The starting design is a 118-residue nanobody that sits against the bacterial hydrogenase maturation factor HypB through its three CDRs and part of its framework. All structures and outcomes here are model predictions, and none has been checked by experiment.

Target sequence: MLAFNFVSSPGAGKTSLLVRAVSELKQSRPVAVIEGDQQTSNDAERIRATGVPAIQINTGKGCHLDAAMVDEAYRRLPPLRGGLLFIENVGNLVCPAAFDLGEACKIVVFSTTEGEDKPLKYPDMFAASALMLINKIDLAPVLDFDLAQTIEYARRVNPKIEVLTISAKTGEGFSAFYAWIRKQADRVRASALGAVQG

Starting nanobody sequence: QVKLEESGGGLVQAGGSLRLSCAASGRISSIRAMGWFRQTPGKERELVAAINIISGRTHYADSVKGRFTISRDNAKSTVYLQMNSLKPEDTAVYYCAAFTKGSGDEYWGPGTQVTVSS

The predicted pose of the binder on its target:
């Protein structure tokens, strides 16, 4: 089982991204979702409508999930042998950066509607993330979005960060995102086989 | 804190025209772009047309290029979608949307039904 922790500011499109991703990925492997939210929302119902196992954690006024919350939710899910766990964190670019939930990596979701210099303003989150997903790429032309500048700022903070552009609305970029997920899963499987042999 | 209100929807025969309007009110100074999305039952919202309200730059879905025109009236804080040569496949609920730059906020109207009969 491979877990990814999705972090973002509010409104970056994390839920729409996850709805599309789990709907498509569930056809080839087990998929489940743990969602943190400060209030009950339509987002939990949208994820349930995909048919994948999903647990919502109400964080109350908390601005992040922690490992104990995720562990408790995980025990309530059916077994995910060889599967993917997507953790949708609370929409906050500050609090979740400091918390390791036991995930393989953090994925920061960024939107073309946000300022290009946001990686410089929230360096801990971008430094902690393996992948930046730039959502809403379909809006880039009308927003005069500077993709190159955004990548440069992110790489200034985290030279190793990978960057992909997507649109949850159109499906653009999701093939590359799924290829990236498969690469992470293959890397973990190879590491596990090495540990067993060694 | 931005309110969007669509008008101009309705029933029209194929080949006909409609003009949609979207008036923005409230804290509109942060809005960079406005546009129209449409949704048919069981499908996701798709972008139809958008305009940068500062520069006037426009963007259209391929399916509507040459038939639809988006325009703005900044004095009235209103954008318009002129829909010509309408086809039955243009039938949808049309939503006005406004997008900020910086904060990442989006605002959506309640939607207006456009029905194109054959």
């Amino acid at each position: 089982m491979l877990a990814f922790n999705f972090v973002s500011s509010p409104g970056a499109g994390k839920t729409s991204l996850l709805v599309r991703a789990v709907s498509e990925l569930k056809q080839s492997r087990p998929v489940a979702v743990i969602e943190g939210d400060q209030q009950t929302s339509n987002d939990a119902e949208r994820i349930r409508a995909t048919g994948v196992p999903a647990i919502q954690i109400n964080t109350g006024k908390g601005c992040h999930l922690d490992a104990a919350m995720v562990d408790e939710a995980y025990r309530r899910l059916p077994p995910l042998r060889g599967g993917l766990l997507f953790i949708e964190n609370v929409g906050n670019l500050v609090c979740p950066a400091a918390f390791d939930l036991g995930e393989a990596c953090k994925i920061v979701v960024f939107s073309t509607t946000e300022g290009e210099d946001k990686p410089l303003k929230y360096p801990d989150m971008f430094a902690a993330s393996a992948l930046m997903l730039i959502n809403k790429i379909d809006l880039a032309p009308v927003l005069d979005f500077d993709l190159a500048q955004t990548i440069e700022y992110a790489r200034r903070v985290n030279p190793k960060i990978e960057v992909l552009t997507i649109s949850a609305k159109t499906g653009e970029g999701f093939s590359a995102f799924y290829a990236w997920i498969r690469k992470q899963a293959d890397r973990v499987r190879a590491s596990a086989l090495g540990a067993v042999q060694g | 804190q931005v309110k969007l209100e669509e008008s101009g929807g309705g029933l029209v025969q194929a080949g006909g025209s409609l003009r949609l309007s979207c008036a923005a009110s409230g804290r509109i100074s942060s809005i960079r772009a406005m546009g129209w999305f449409r949704q048919t039952p069981g499908k996701e919202r798709e972008l139809v047309a958008a305009i940068n309200i500062i520069s006037g730059r426009t963007h259209y879905a391929d399916s509507v290029k040459g038939r639809f025109t988006i325009s703005r009236d900044n004095a009235k804080s209103t954008v318009y979608l002129q829909m010509n040569s309408l086809k039955p496949e243009d039938t949808a609920v049309y939503y006005c949307a406004a997008f900020t730059k910086g904060s990442g906020d989006e605002y959506w109207g309640p939607g207006t039904q456009v029905t194109v009969s054959s």

Residues are numbered sequentially along each chain, without an antibody numbering scheme. In CDR3, Lys101, Gly102 and Gly104 hydrogen-bond to the backbone of the target's Thr112–Gly115 loop, Phe99 rests on target Thr113 and Leu139, and Glu106 pairs with target Lys136. Arg32 and Ala33 of CDR1 and Ala50 of CDR2 cover a helical patch at target Val142 and Leu143, while CDR2's Asn52 and Arg57 reach target Asp144. In the framework, Phe37 and Trp108 lie against target Lys169, and Glu44 pairs with target Arg20. Each step makes one edit to the best design so far and is compared with it.

Step 1, A50V in CDR2, is predicted to be neutral. Valine packs on target Val142 as alanine does. Elsewhere, binder Leu47 gains contact with target Asp138, but binder Asn52 loses its hydrogen bond to Asp144. The edit is not kept.

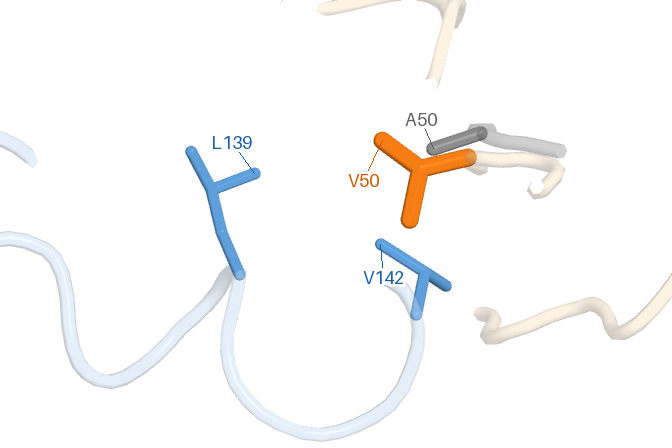
A50V beside target Leu139 and Val142, with the old side chain gray, the new one orange and target residues blue. Here and below, any dashes link polar atoms that lie close in one sampled model; only those that persist from model to model count as bonds in the text.

In step 2, G102S in CDR3 is predicted to be strongly deleterious. Gly102 makes backbone hydrogen bonds with target Thr113 and Gly115, whereas the serine variant cannot be placed on the target with confidence. So close an approach between backbones may need glycine's small size or flexibility.

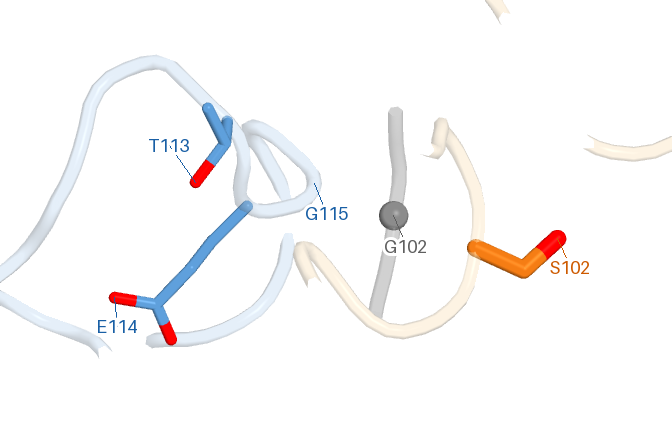
G102S laid onto the earlier design's pose, with target Thr113, Glu114 and Gly115.

Step 3 tries A50Q, which is predicted to be deleterious. Alanine's contact with target Val142 gives way to an uncertain binding pose. A long, polar glutamine probably suits this nonpolar spot poorly.

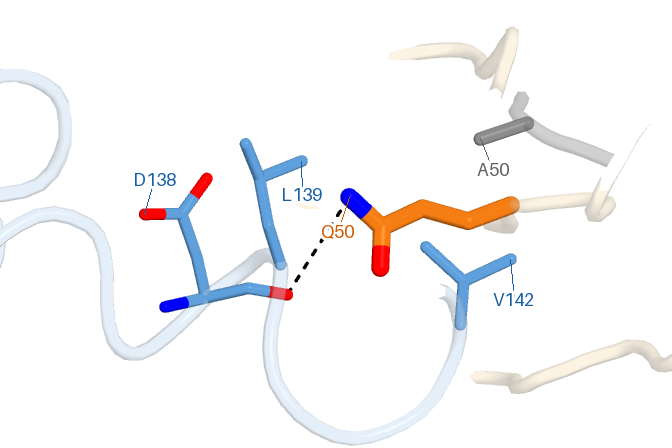
A50Q near target Asp138, Leu139 and Val142.

H59N, the CDR2 edit of step 4, is predicted to be beneficial. Histidine only brushes target Asp138, Pro141 and Val142, but asparagine hydrogen-bonds to the Asp138 backbone, suggesting that the compact amide fits this site better. Binder Asn52 also gains packing on Val142, although the salt bridge from binder Glu44 to Arg20 is lost. The H59N variant becomes the best design so far.

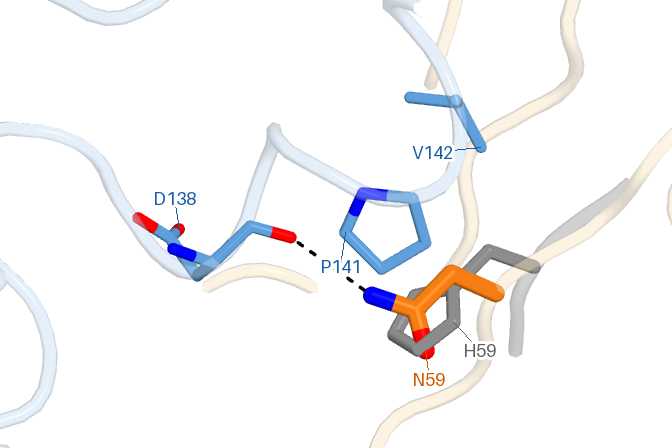
H59N with target Asp138, Pro141 and Val142.

For R57T in CDR2, step 5 predicts a neutral effect. Arginine's salt bridge to target Asp144 is replaced by faint contact with Pro141 and Val142, so the charge pair appears dispensable. Arg57 stays.

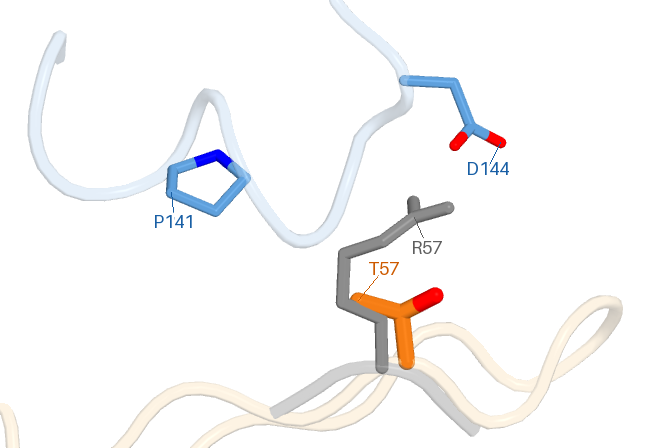
R57T near target Pro141 and Asp144.

Step 6, K101R in CDR3, is predicted to be strongly deleterious. Lysine hydrogen-bonds to the target's Glu114 backbone, pairs with Glu116 and packs on Leu143 and Phe145, while arginine merely grazes Thr113. The charge is unchanged, so the likely problem is the size and shape of the guanidinium group.

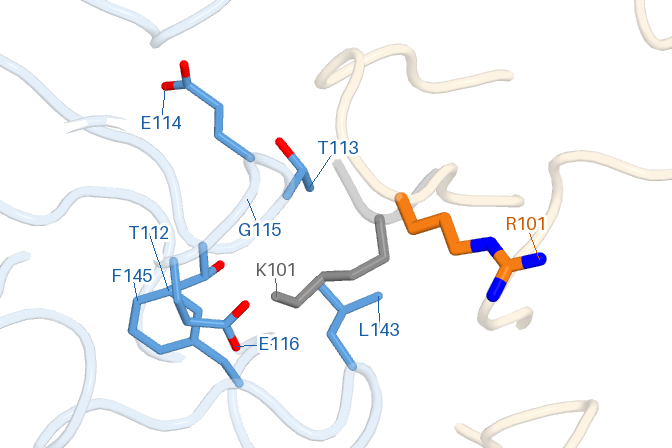
K101R with the target's Thr112–Glu116 loop, Leu143 and Phe145.

In step 7, I51K in CDR2 is predicted to be highly deleterious. Isoleucine hardly meets target Val142, and lysine makes no lasting target contact. Binder Phe99 gains packing on Leu143, but binder Asn59 loses its bond to Asp138. This isoleucine usually points into a nanobody's core, so a charge here may unsettle CDR2.

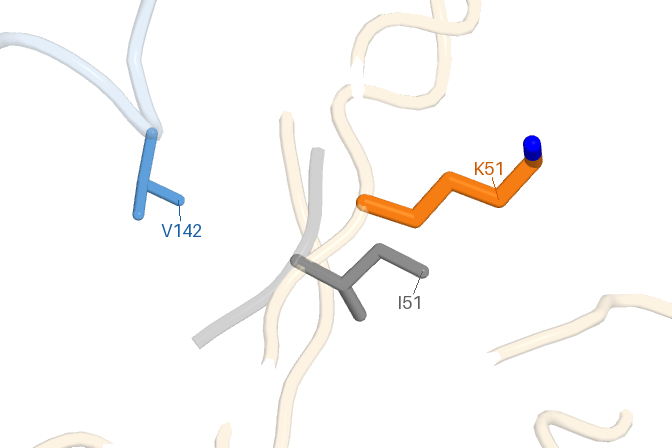
I51K near target Val142.

A33V in CDR1, step 8, is predicted to be neutral. Either residue packs on target Val142 and Leu143. Binder Lys101 gains a hydrogen bond to the Thr112 backbone and binder Glu106 a salt bridge to Lys169, while Asn52 loses its Val142 packing and Asp144 bond, and Asn59 its Asp138 bond. These changes may offset each other, and Ala33 stays.

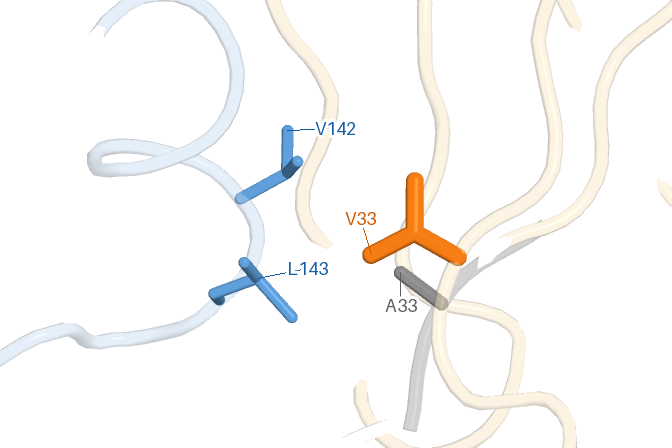
A33V against target Val142 and Leu143.

Step 9 makes R57G, predicted to be deleterious. The salt bridge to target Asp144 goes, leaving a slight touch on Val142. Threonine gives up the same bridge without penalty, so the cost more plausibly comes from a floppier CDR2 or from having no side chain at all.

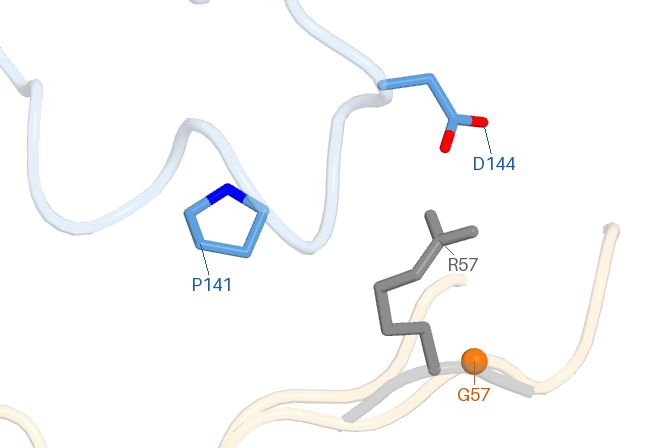
R57G near target Pro141 and Asp144.

The prediction for step 10, N52V in CDR2, is strongly deleterious. Asparagine packs on target Val142 and hydrogen-bonds to its backbone and to Asp144, whereas the valine variant finds no reliable pose. A branched, nonpolar side chain may crowd these polar groups without being able to bond to them.

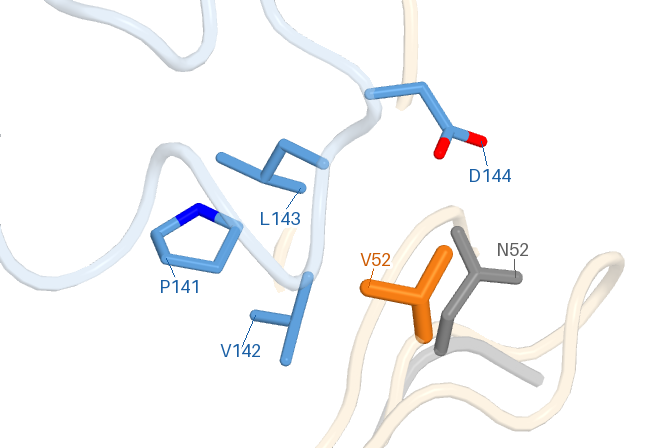
N52V laid onto the earlier design's pose, with target Pro141, Val142, Leu143 and Asp144.

Step 11, N52G, is predicted to be beneficial. Glycine gives up asparagine's hydrogen bonds and only skims target Val142. Binder Glu44 gains packing on target Val19, and binder Arg32 loses its contact with Leu143. These contacts do not explain the gain, though the freed space may let CDR2 settle more easily. Valine's penalty therefore seems to reflect shape more than lost bonds. H59N+N52G is now the best design so far.

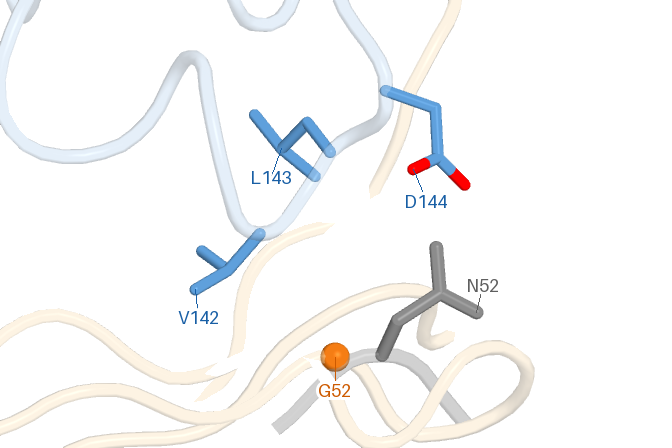
N52G with target Val142, Leu143 and Asp144.

In step 12, A50V is tried on this background and is predicted to be beneficial. Alanine packs only on target Val142, but valine also reaches Leu139, probably filling the hydrophobic patch more completely. Binder Lys101 gains a hydrogen bond to the Glu114 backbone. Since the same edit is neutral in step 1, its value appears to depend on H59N, N52G or both. It is carried forward, giving H59N+N52G+A50V.

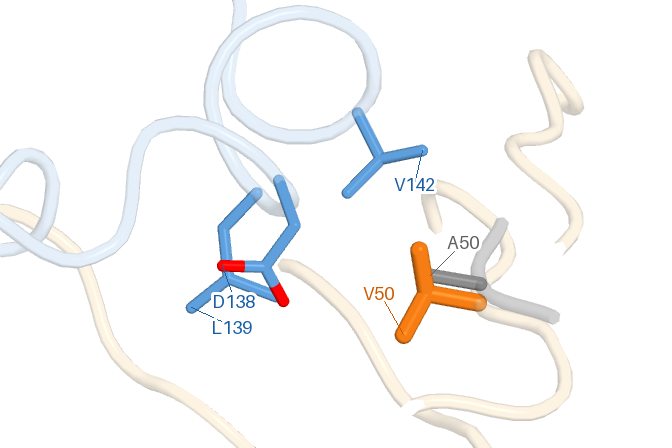
A50V with target Asp138, Leu139 and Val142.

E106R in CDR3, step 13, is predicted to be severely deleterious. Glutamate forms a salt bridge with target Lys136. With arginine, the nanobody takes a different pose, in which the new residue hydrogen-bonds to the target's Thr113 backbone and packs on Thr113 and Glu114. Repulsion from Lys136 plausibly drives the move.

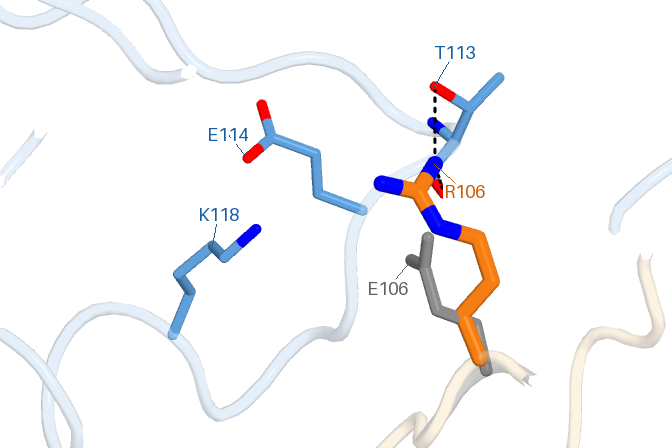
E106R with target Thr113, Glu114 and Lys118, the old binder laid onto the new pose.

Step 14, T100Q in CDR3, is predicted to be neutral. Threonine lightly touches target Thr113 and Leu143, and glutamine just Thr113, so this side chain seems to contribute little. The edit is not kept.

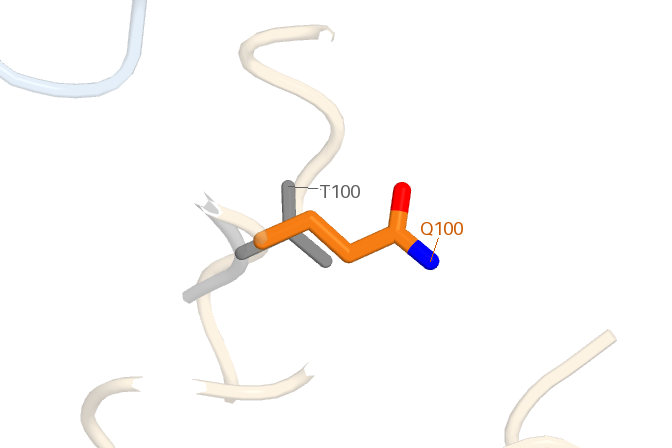
T100Q, with no target residue close enough to be drawn.

In step 15, K101R is made on the current background and is predicted to be deleterious. Arginine keeps the salt bridge to target Glu116, but trades lysine's Thr113 packing and its bonds to the Thr112 and Glu114 backbone for packing and a backbone hydrogen bond at Leu143. Together with step 6, this suggests that lysine's compact ammonium group suits the loop in a way that charge alone cannot match.

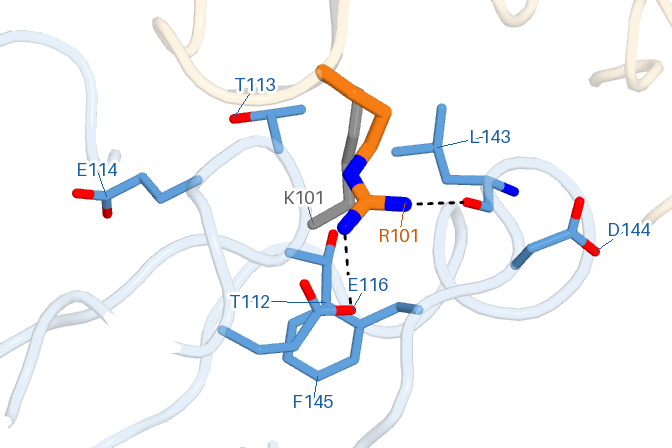
K101R with target Thr112, Thr113, Glu114, Glu116, Leu143, Asp144 and Phe145.

Step 16, G102L, is predicted to be strongly deleterious. Glycine's backbone bond with target Thr113 is lost, leucine only grazes Asp117, and the pose shifts. Binder Ala33, Phe37 and Glu44 lose their packing on target Val142, Lys169 and Val19, respectively. As with serine, there seems to be no room for a side chain.

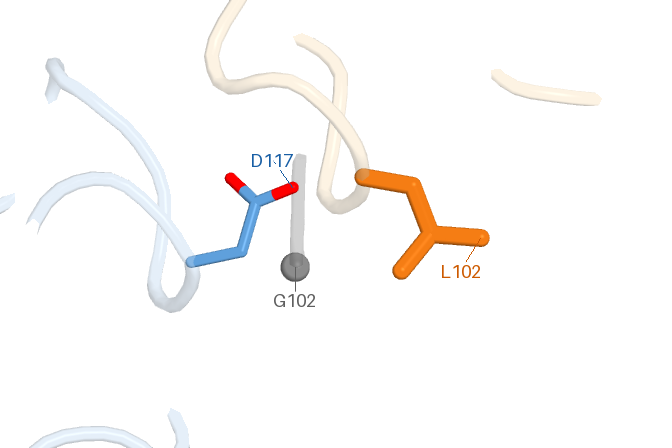
G102L near target Asp117, the old binder laid onto the new pose.

The best design overall is A50V+N52G+H59N, with all its edits in CDR2. It is predicted to be far better than the start, and its interface is modelled with confidence.

Final nanobody sequence: QVKLEESGGGLVQAGGSLRLSCAASGRISSIRAMGWFRQTPGKERELVAVIGIISGRTNYADSVKGRFTISRDNAKSTVYLQMNSLKPEDTAVYYCAAFTKGSGDEYWGPGTQVTVSS

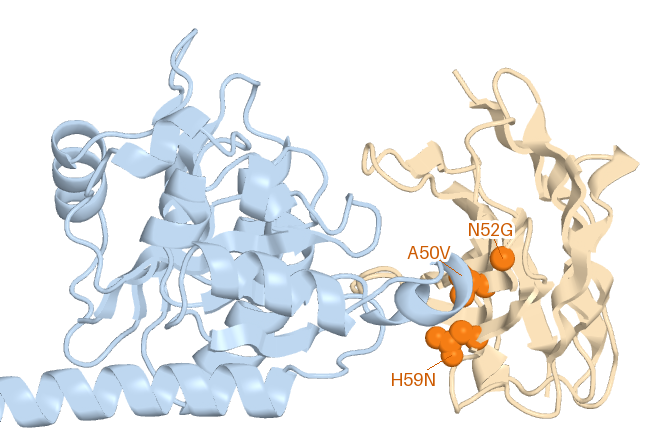
The final complex, with the target pale blue, the binder pale orange and the side chains that differ from the start as orange spheres.

At the target's Thr112–Glu116 loop, the predictions favor a closely fitting CDR3, with lysine at binder position 101, glycine at 102 and a backbone hydrogen bond from Gly104. Acidic Glu106 complements target Lys136. On the helical patch of Leu139, Val142 and Leu143, they favor small hydrophobic residues, alanine or valine at 33 and valine at 50, the latter together with glycine at 52 and an asparagine at 59 that bonds to the Asp138 backbone. Binder Phe99 also covers Leu139, and framework residues Phe37, Arg45, Leu47 and Trp108 gather around target Lys169, though none of these is varied. Position 57 accepts arginine or threonine, and 100 threonine or glutamine. The predictions argue against side chains at 102, arginine at 101 or 106, glutamine at 50, lysine at 51, valine at 52 and glycine at 57.